Changing a nanobody against a GIY-YIG nuclease family protein, step by step

The target is a GIY-YIG nuclease family protein from a Synergistaceae bacterium, possibly a single domain of it.

Target sequence: MPGRPRPEKMSDNRFCVYLLRCDDGSLYCGIATDLDRRVREHREGKGARYTAAHHPVELVFATANRFDRGEAQSVERRVKRLRKAEKRVFLERLEGNEQREESAKNGKKASVGGEIRG
Starting nanobody sequence: QVQLVESGGGSVQAGGSLRLSCAASGTISSVVVLGWFRQAPGKEREGVAALGRASRKTYYADSVKGRFTVSLDNAKNTVYLQMNSLKPEDTALYYCAAQRAYYTNPLNEDNYDYWGQGTQVTVSA

Nothing here was tested in a laboratory: the structures, and every effect on binding, are a model's predictions.

What happens if the nanobody's CDR2 gains a larger greasy side chain through A54V while its CDR3 swaps a negative charge for a positive one through D113R? (Numbers simply count along each chain, not by an antibody scheme.) In the reference, which is the starting design, A54 packs against the target's L35, D36 and V39, and its backbone hydrogen-bonds to D36 and R43. D113 only grazes the target's Q99. Together the two mutations are predicted to weaken binding greatly, so the reference stays as it was. The model does not settle on a trustworthy arrangement for the pair, so there are no new contacts to read, and nothing shows which mutation is responsible.

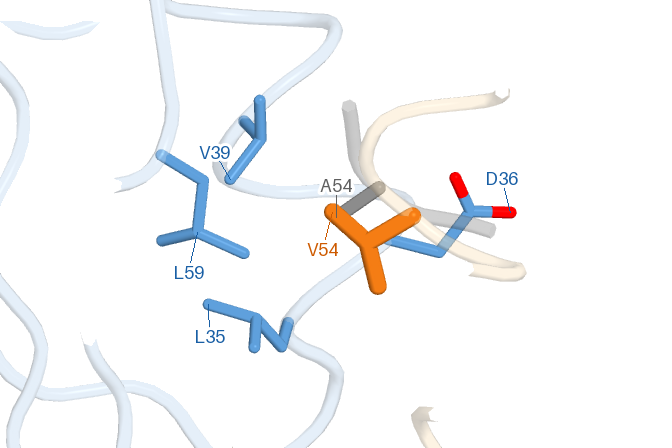
Close-up of A54V, with the old side chain in gray, the new one in orange and the target's L35, D36, V39 and L59 in blue. In every panel, a dashed line is a polar contact in that particular model; some don't hold up in repeat predictions, and the text doesn't count them.

Can the nanobody take S29T in CDR1 together with S55P in CDR2? S29 lies at the edge of the contact, near the target's D12, T33 and D34. S55 reaches the target's R43 through a backbone hydrogen bond. The double mutant is expected to be a much weaker binder, and the reference is unchanged. Again no reliable placement comes out. Proline stiffens the backbone, which may matter at a residue whose contact runs through its backbone, but S29T came along and the two effects cannot be separated.

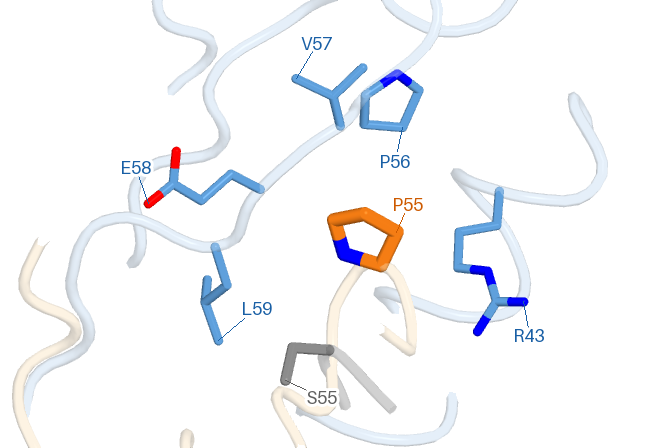
Close-up of S55P, with the target's R43, P56, V57, E58 and L59.

What does a negative charge do in the middle of CDR3? This step makes T104E, together with D110N further along the loop. T104 hydrogen-bonds to the target's R88, while D110 has no steady contact with the target. The pair is predicted to strengthen binding, and both mutations enter the reference. E104 now forms salt bridges with the target's R21 and R88 and packs on V60 and R88, although it also sits near the like-charged E58. N110 merely grazes Q99, and the whole pose shifts. An acid facing two arginines is a plausible reason for the gain, but D110N may contribute too.

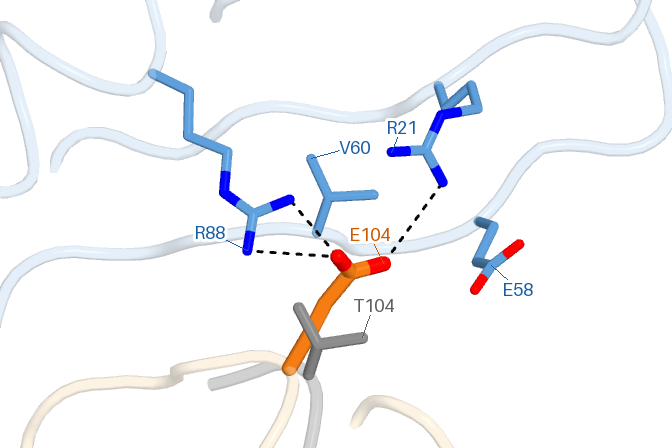
Close-up of T104E, with the target's R21, E58, V60 and R88.

How does A54V behave without D113R, now on the updated reference? Here A54 still packs on the target's L35, D36 and V39, with a backbone hydrogen bond to R43. The single mutation is predicted to strengthen binding, and it is carried forward. V54 keeps the three packing contacts and adds the target's L59. There are costs: the backbone hydrogen bonds from positions 54 and 55 to R43 disappear, as do the packing of the nanobody's V32 on L35 and of its E104 on V60. The likely benefit is that valine covers more of a largely greasy patch than alanine can.

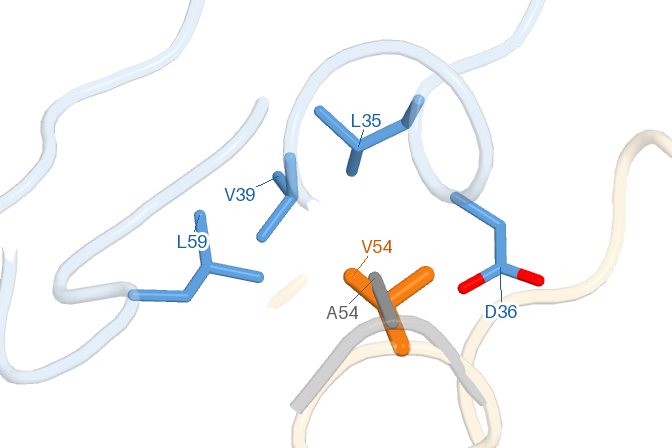
Close-up of A54V, with the target's L35, D36, V39 and L59.

Would a greasy side chain also suit the neighboring position, through S55L? In the current reference, the nanobody's S55 has only a glancing contact with the target's R43. This mutant is expected to be a weaker binder, and the reference keeps its serine. L55 does gain contact, packing on the target's V39, R43 and E58, but the pose shifts and the salt bridge between the nanobody's K57 and the target's E58 is lost. Probably a greasy side chain next to charged R43 and E58 does not repay that loss.

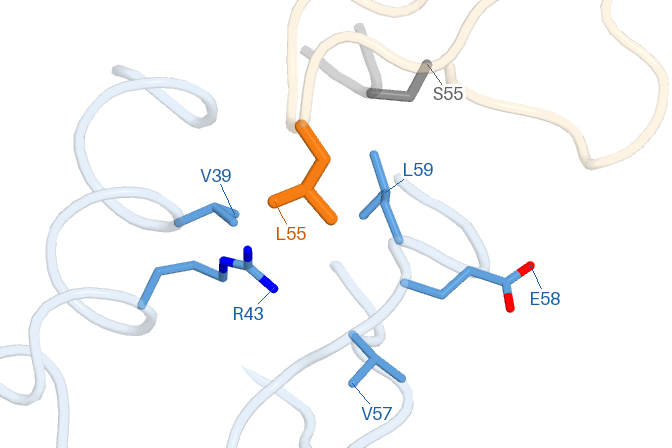
Close-up of S55L, with the target's V39, R43, V57, E58 and L59.

Does a residue that never touches the target matter? G52A adds a single methyl group to CDR2, at a position with no steady contact of its own. Binding is predicted to weaken, and G52 stays in the reference. A52 touches nothing on the target either, but the salt bridge between the nanobody's R56 and the target's D36 is gone. Glycine allows backbone shapes that alanine resists, so the effect may be an indirect one on the shape of the loop.

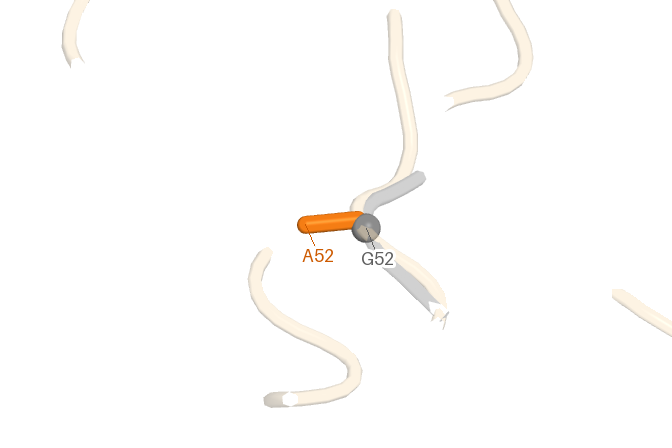
Close-up of G52A, where no target residue is close enough to be drawn.

What does one extra carbon do in CDR1? V32L lengthens a greasy side chain that, in the reference, hardly meets the target's L35. The mutant is expected to be a stronger binder, and L32 joins the reference. It now packs properly on L35. The simplest reading is that the longer side chain reaches a greasy neighbor that valine falls short of.

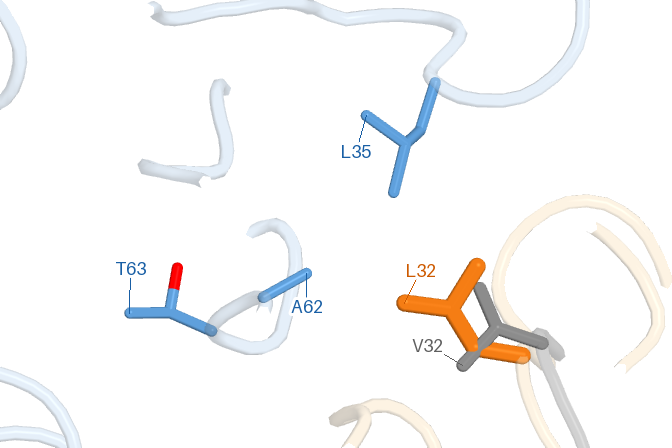
Close-up of V32L, with the target's L35, A62 and T63.

Can CDR3 do without an aromatic ring and a charge at once? This step combines Y102I with E104Q. Y102 packs on the target's L59, V60, F61 and A62 and shares a backbone-to-backbone hydrogen bond with A62. E104 holds its salt bridges to the target's R21 and R88. The double mutant is predicted to weaken binding severely, and neither mutation is kept. I102 retains the backbone bond and most of the packing but loses V60. Q104 keeps a hydrogen bond to R88 and packs on it, and its backbone bonds to the target's E92, yet both salt bridges are gone. Losing the ring, the charge or both could explain the drop; the pair does not say which.

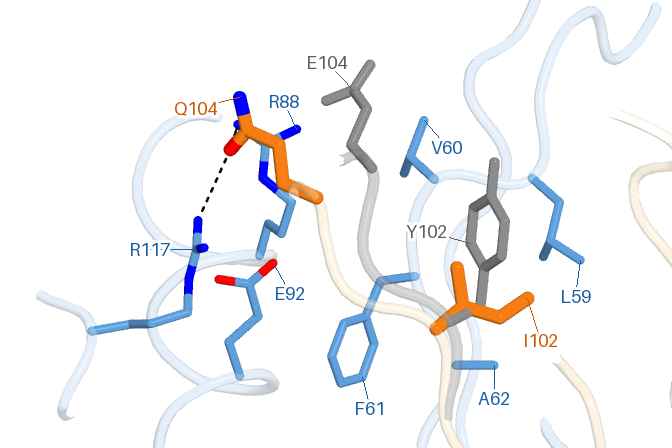
Close-up of Y102I and E104Q, with the target's L59, V60, F61, A62, R88, E92 and R117.

How much can a small side chain matter? A101G removes a methyl group in CDR3 that packs on the target's T63 and E95. The loss in predicted binding is large, and A101 remains in the reference. The model gives no dependable pose for the mutant, so its contacts are unknown. Glycine takes away the packing and also loosens the backbone, and either could plausibly disturb this loop.

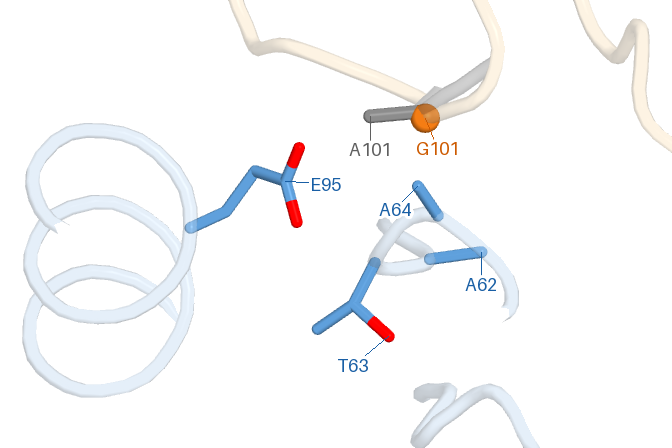
Close-up of A101G, with the mutant laid onto the earlier design's pose and the target's A62, T63, A64 and E95 drawn.

What if both neighboring tyrosines change, as Y102F and Y103N? The first mutation removes only a hydroxyl group from the side chain that packs along the target's L59 to A62. The second replaces a ring that packs on the target's F61 and E92 with a small polar group. Together they are expected to make a far weaker binder, and the reference does not move. No trustworthy pose emerges. The lost ring at 103 is the larger chemical change, but this pair cannot show that it is the cause.

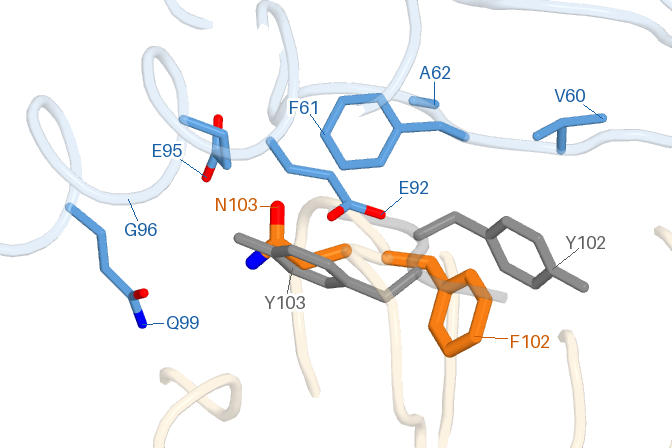
Close-up of Y102F and Y103N, with the mutant laid onto the earlier design's pose and the target's V60, F61, A62, E92, E95, G96 and Q99 drawn.

And if position 103 changes alone, to a longer polar side chain? Y103Q again replaces the ring that rests on the target's F61 and E92. Binding is predicted to weaken by a wide margin, and the tyrosine stays. Q103 still packs on F61 but no longer on E92, and the nanobody's E104 now sits close to that like-charged residue. Glutamine has no aromatic ring to lay against F61, which is a likely part of the loss.

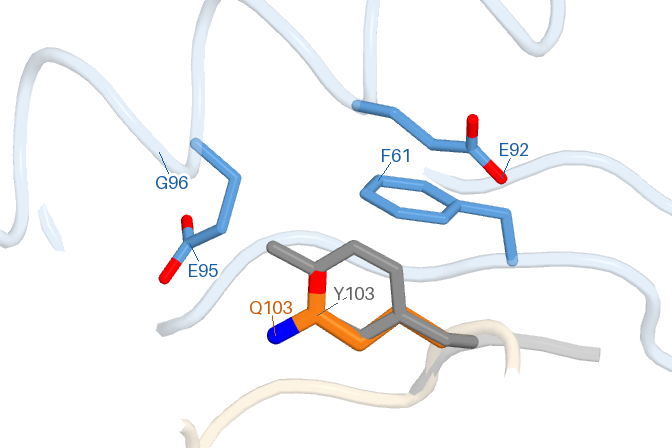
Close-up of Y103Q, with the target's F61, E92, E95 and G96.

Is a bigger ring at position 102 an improvement? Y102W keeps the side chain aromatic but enlarges it, where tyrosine already packs on the target's L59, V60, F61 and A62. The mutant is expected to be a much weaker binder, so the reference holds. On paper nothing is lost: W102 keeps every packing contact and the backbone bond to A62, and its side chain adds a hydrogen bond to the backbone of L59. The contacts do not explain the result, though tryptophan's extra bulk may be hard to fit.

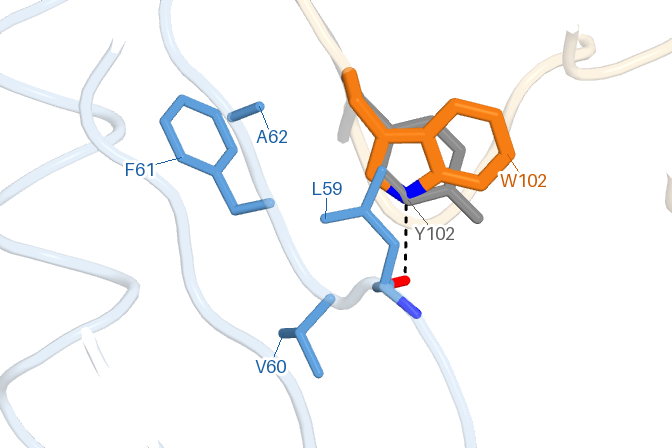
Close-up of Y102W, with the target's L59, V60, F61 and A62.

Could a positive charge at position 103 make use of the target's acidic E92? Y103R tests this, at the cost of the ring that packs on F61 and E92. It is predicted to weaken binding, and Y103 is retained. R103 packs on F61 but forms no salt bridge with E92, and the old contact there is lost. As with glutamine, the missing ring is a reasonable suspect.

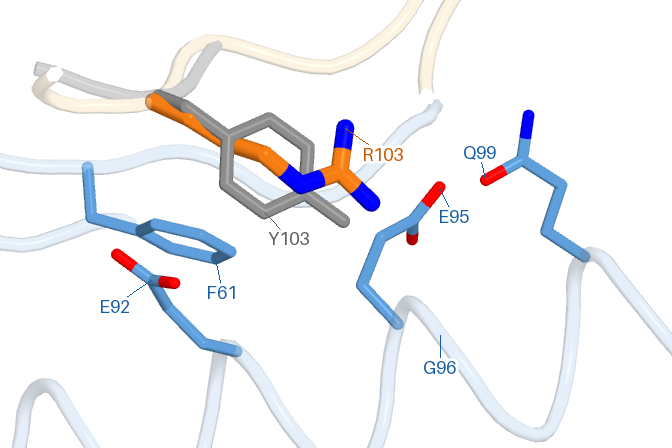
Close-up of Y103R, with the target's F61, E92, E95, G96 and Q99.

What does R100 contribute at the start of the CDR3 contact? In the reference it packs on the target's A64 and forms a salt bridge with E102, despite the like-charged R66 nearby. R100T trades it for a short, uncharged side chain. The predicted loss of binding is large, and the arginine stays. T100 only skims the target's T63 and A64. The likely reason is that threonine can neither reach as far nor pair with the negative E102.

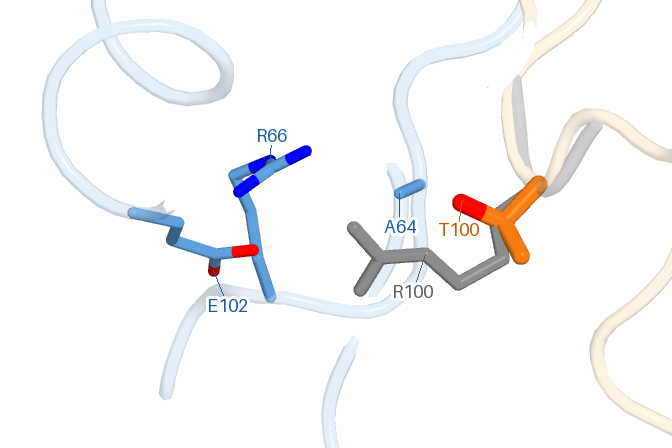
Close-up of R100T, with the target's A64, R66 and E102.

If valine serves at position 54, would something larger serve too? V54F puts an aromatic ring where V54 packs on the target's L35, D36, V39 and L59. The mutant is expected to bind far more weakly, and V54 is kept. F54 still packs on D36, V39 and L59 but loses L35. Phenylalanine is probably too bulky for this spot.

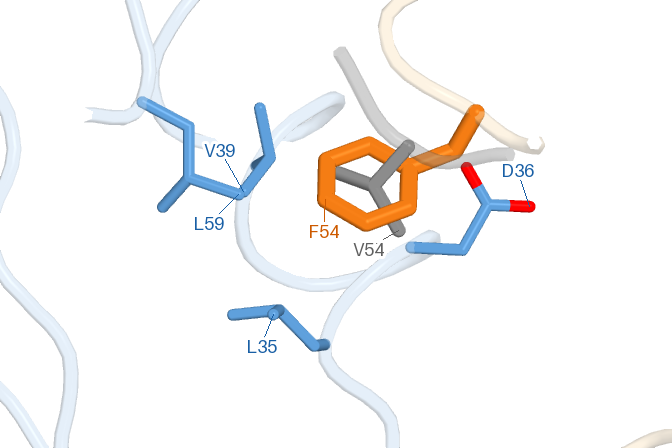
Close-up of V54F, with the target's L35, D36, V39 and L59.

What if position 104 goes back to the threonine of the starting design? This step makes E104T together with N111D, whose original asparagine only brushes the target's Q99. E104 is the residue bridging to the target's R21 and R88. The pair is predicted to weaken binding drastically, and the reference is untouched. No reliable pose is available. Threonine cannot supply the negative charge those arginines face, which fits the loss, but N111D may share in it.

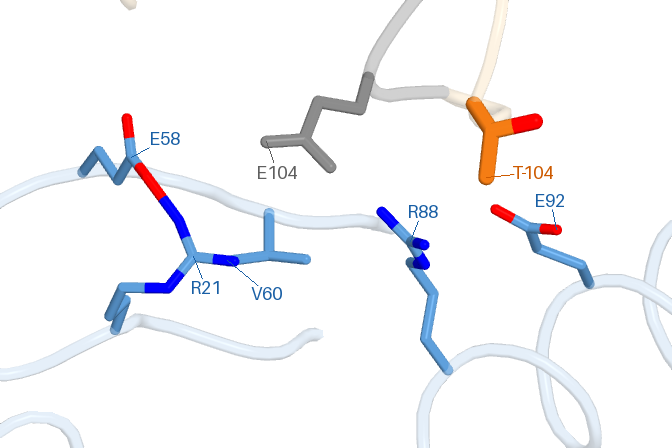
Close-up of E104T, with the mutant laid onto the earlier design's pose and the target's R21, E58, V60, R88 and E92 drawn.

Can R100 and Y103 both be replaced by smaller side chains? R100V removes the salt bridge to the target's E102 and the packing on A64, while Y103N removes the ring on F61 and E92. The double mutant is expected to be a far weaker binder, and the reference stands. The pose is again unreliable. Valine carries no charge for E102 and asparagine no ring for F61, so both changes may hurt, in shares that cannot be told apart.

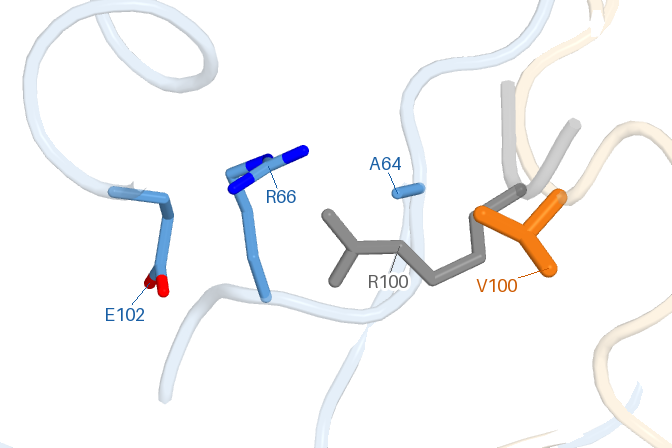
Close-up of R100V, with the target's A64, R66 and E102.

The best design overall is therefore the reference reached with V32L. It differs from the starting nanobody by V32L, A54V, T104E and D110N, and is predicted to bind far more strongly than that start.

Final nanobody sequence: QVQLVESGGGSVQAGGSLRLSCAASGTISSVLVLGWFRQAPGKEREGVAALGRVSRKTYYADSVKGRFTVSLDNAKNTVYLQMNSLKPEDTALYYCAAQRAYYENPLNENNYDYWGQGTQVTVSA

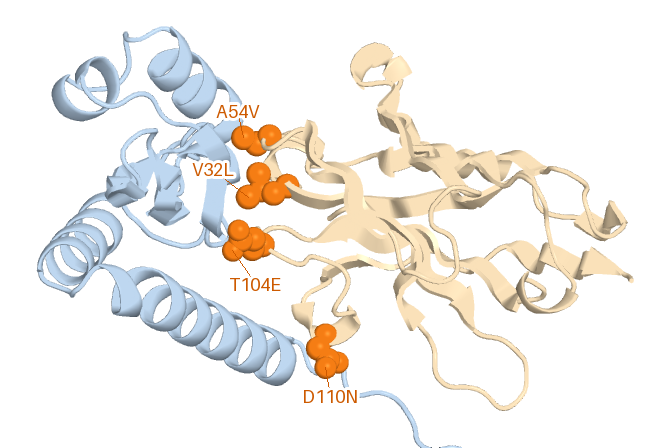
The whole final complex, with the target in pale blue, the nanobody in pale orange and the side chains that differ from the start as orange spheres.

What does this target want from a binder, as far as the predictions go? They favor medium-sized greasy side chains against the patch around the target's L35, V39 and L59: leucine over valine at 32, and valine over alanine or phenylalanine at 54. Next to that patch, serine at 55 is favored over leucine, and glycine at 52 over alanine even though it touches nothing. The nearby R56 and K57 are modelled in salt bridges with the target's D36 and E58, and are worth preserving.

CDR3 carries much of the rest. Position 100 favors a long positive side chain that can pair with the target's E102. Position 101 favors alanine over glycine. Position 102 favors tyrosine: tryptophan alone is predicted to be much worse, while isoleucine and phenylalanine were tried only alongside other mutations. Position 103 also favors tyrosine, since glutamine and arginine each lose predicted binding on their own. Position 104 appears to favor a negative charge facing the target's R21 and R88, but every change there came with a second mutation, so that lesson is less secure. The same doubt covers D110N, S29T, S55P, N111D and D113R.

The things to avoid, then, are an oversized side chain at 54 or 102, a greasy one at 55, the loss of the ring at 103, and the loss of the positive charge at 100.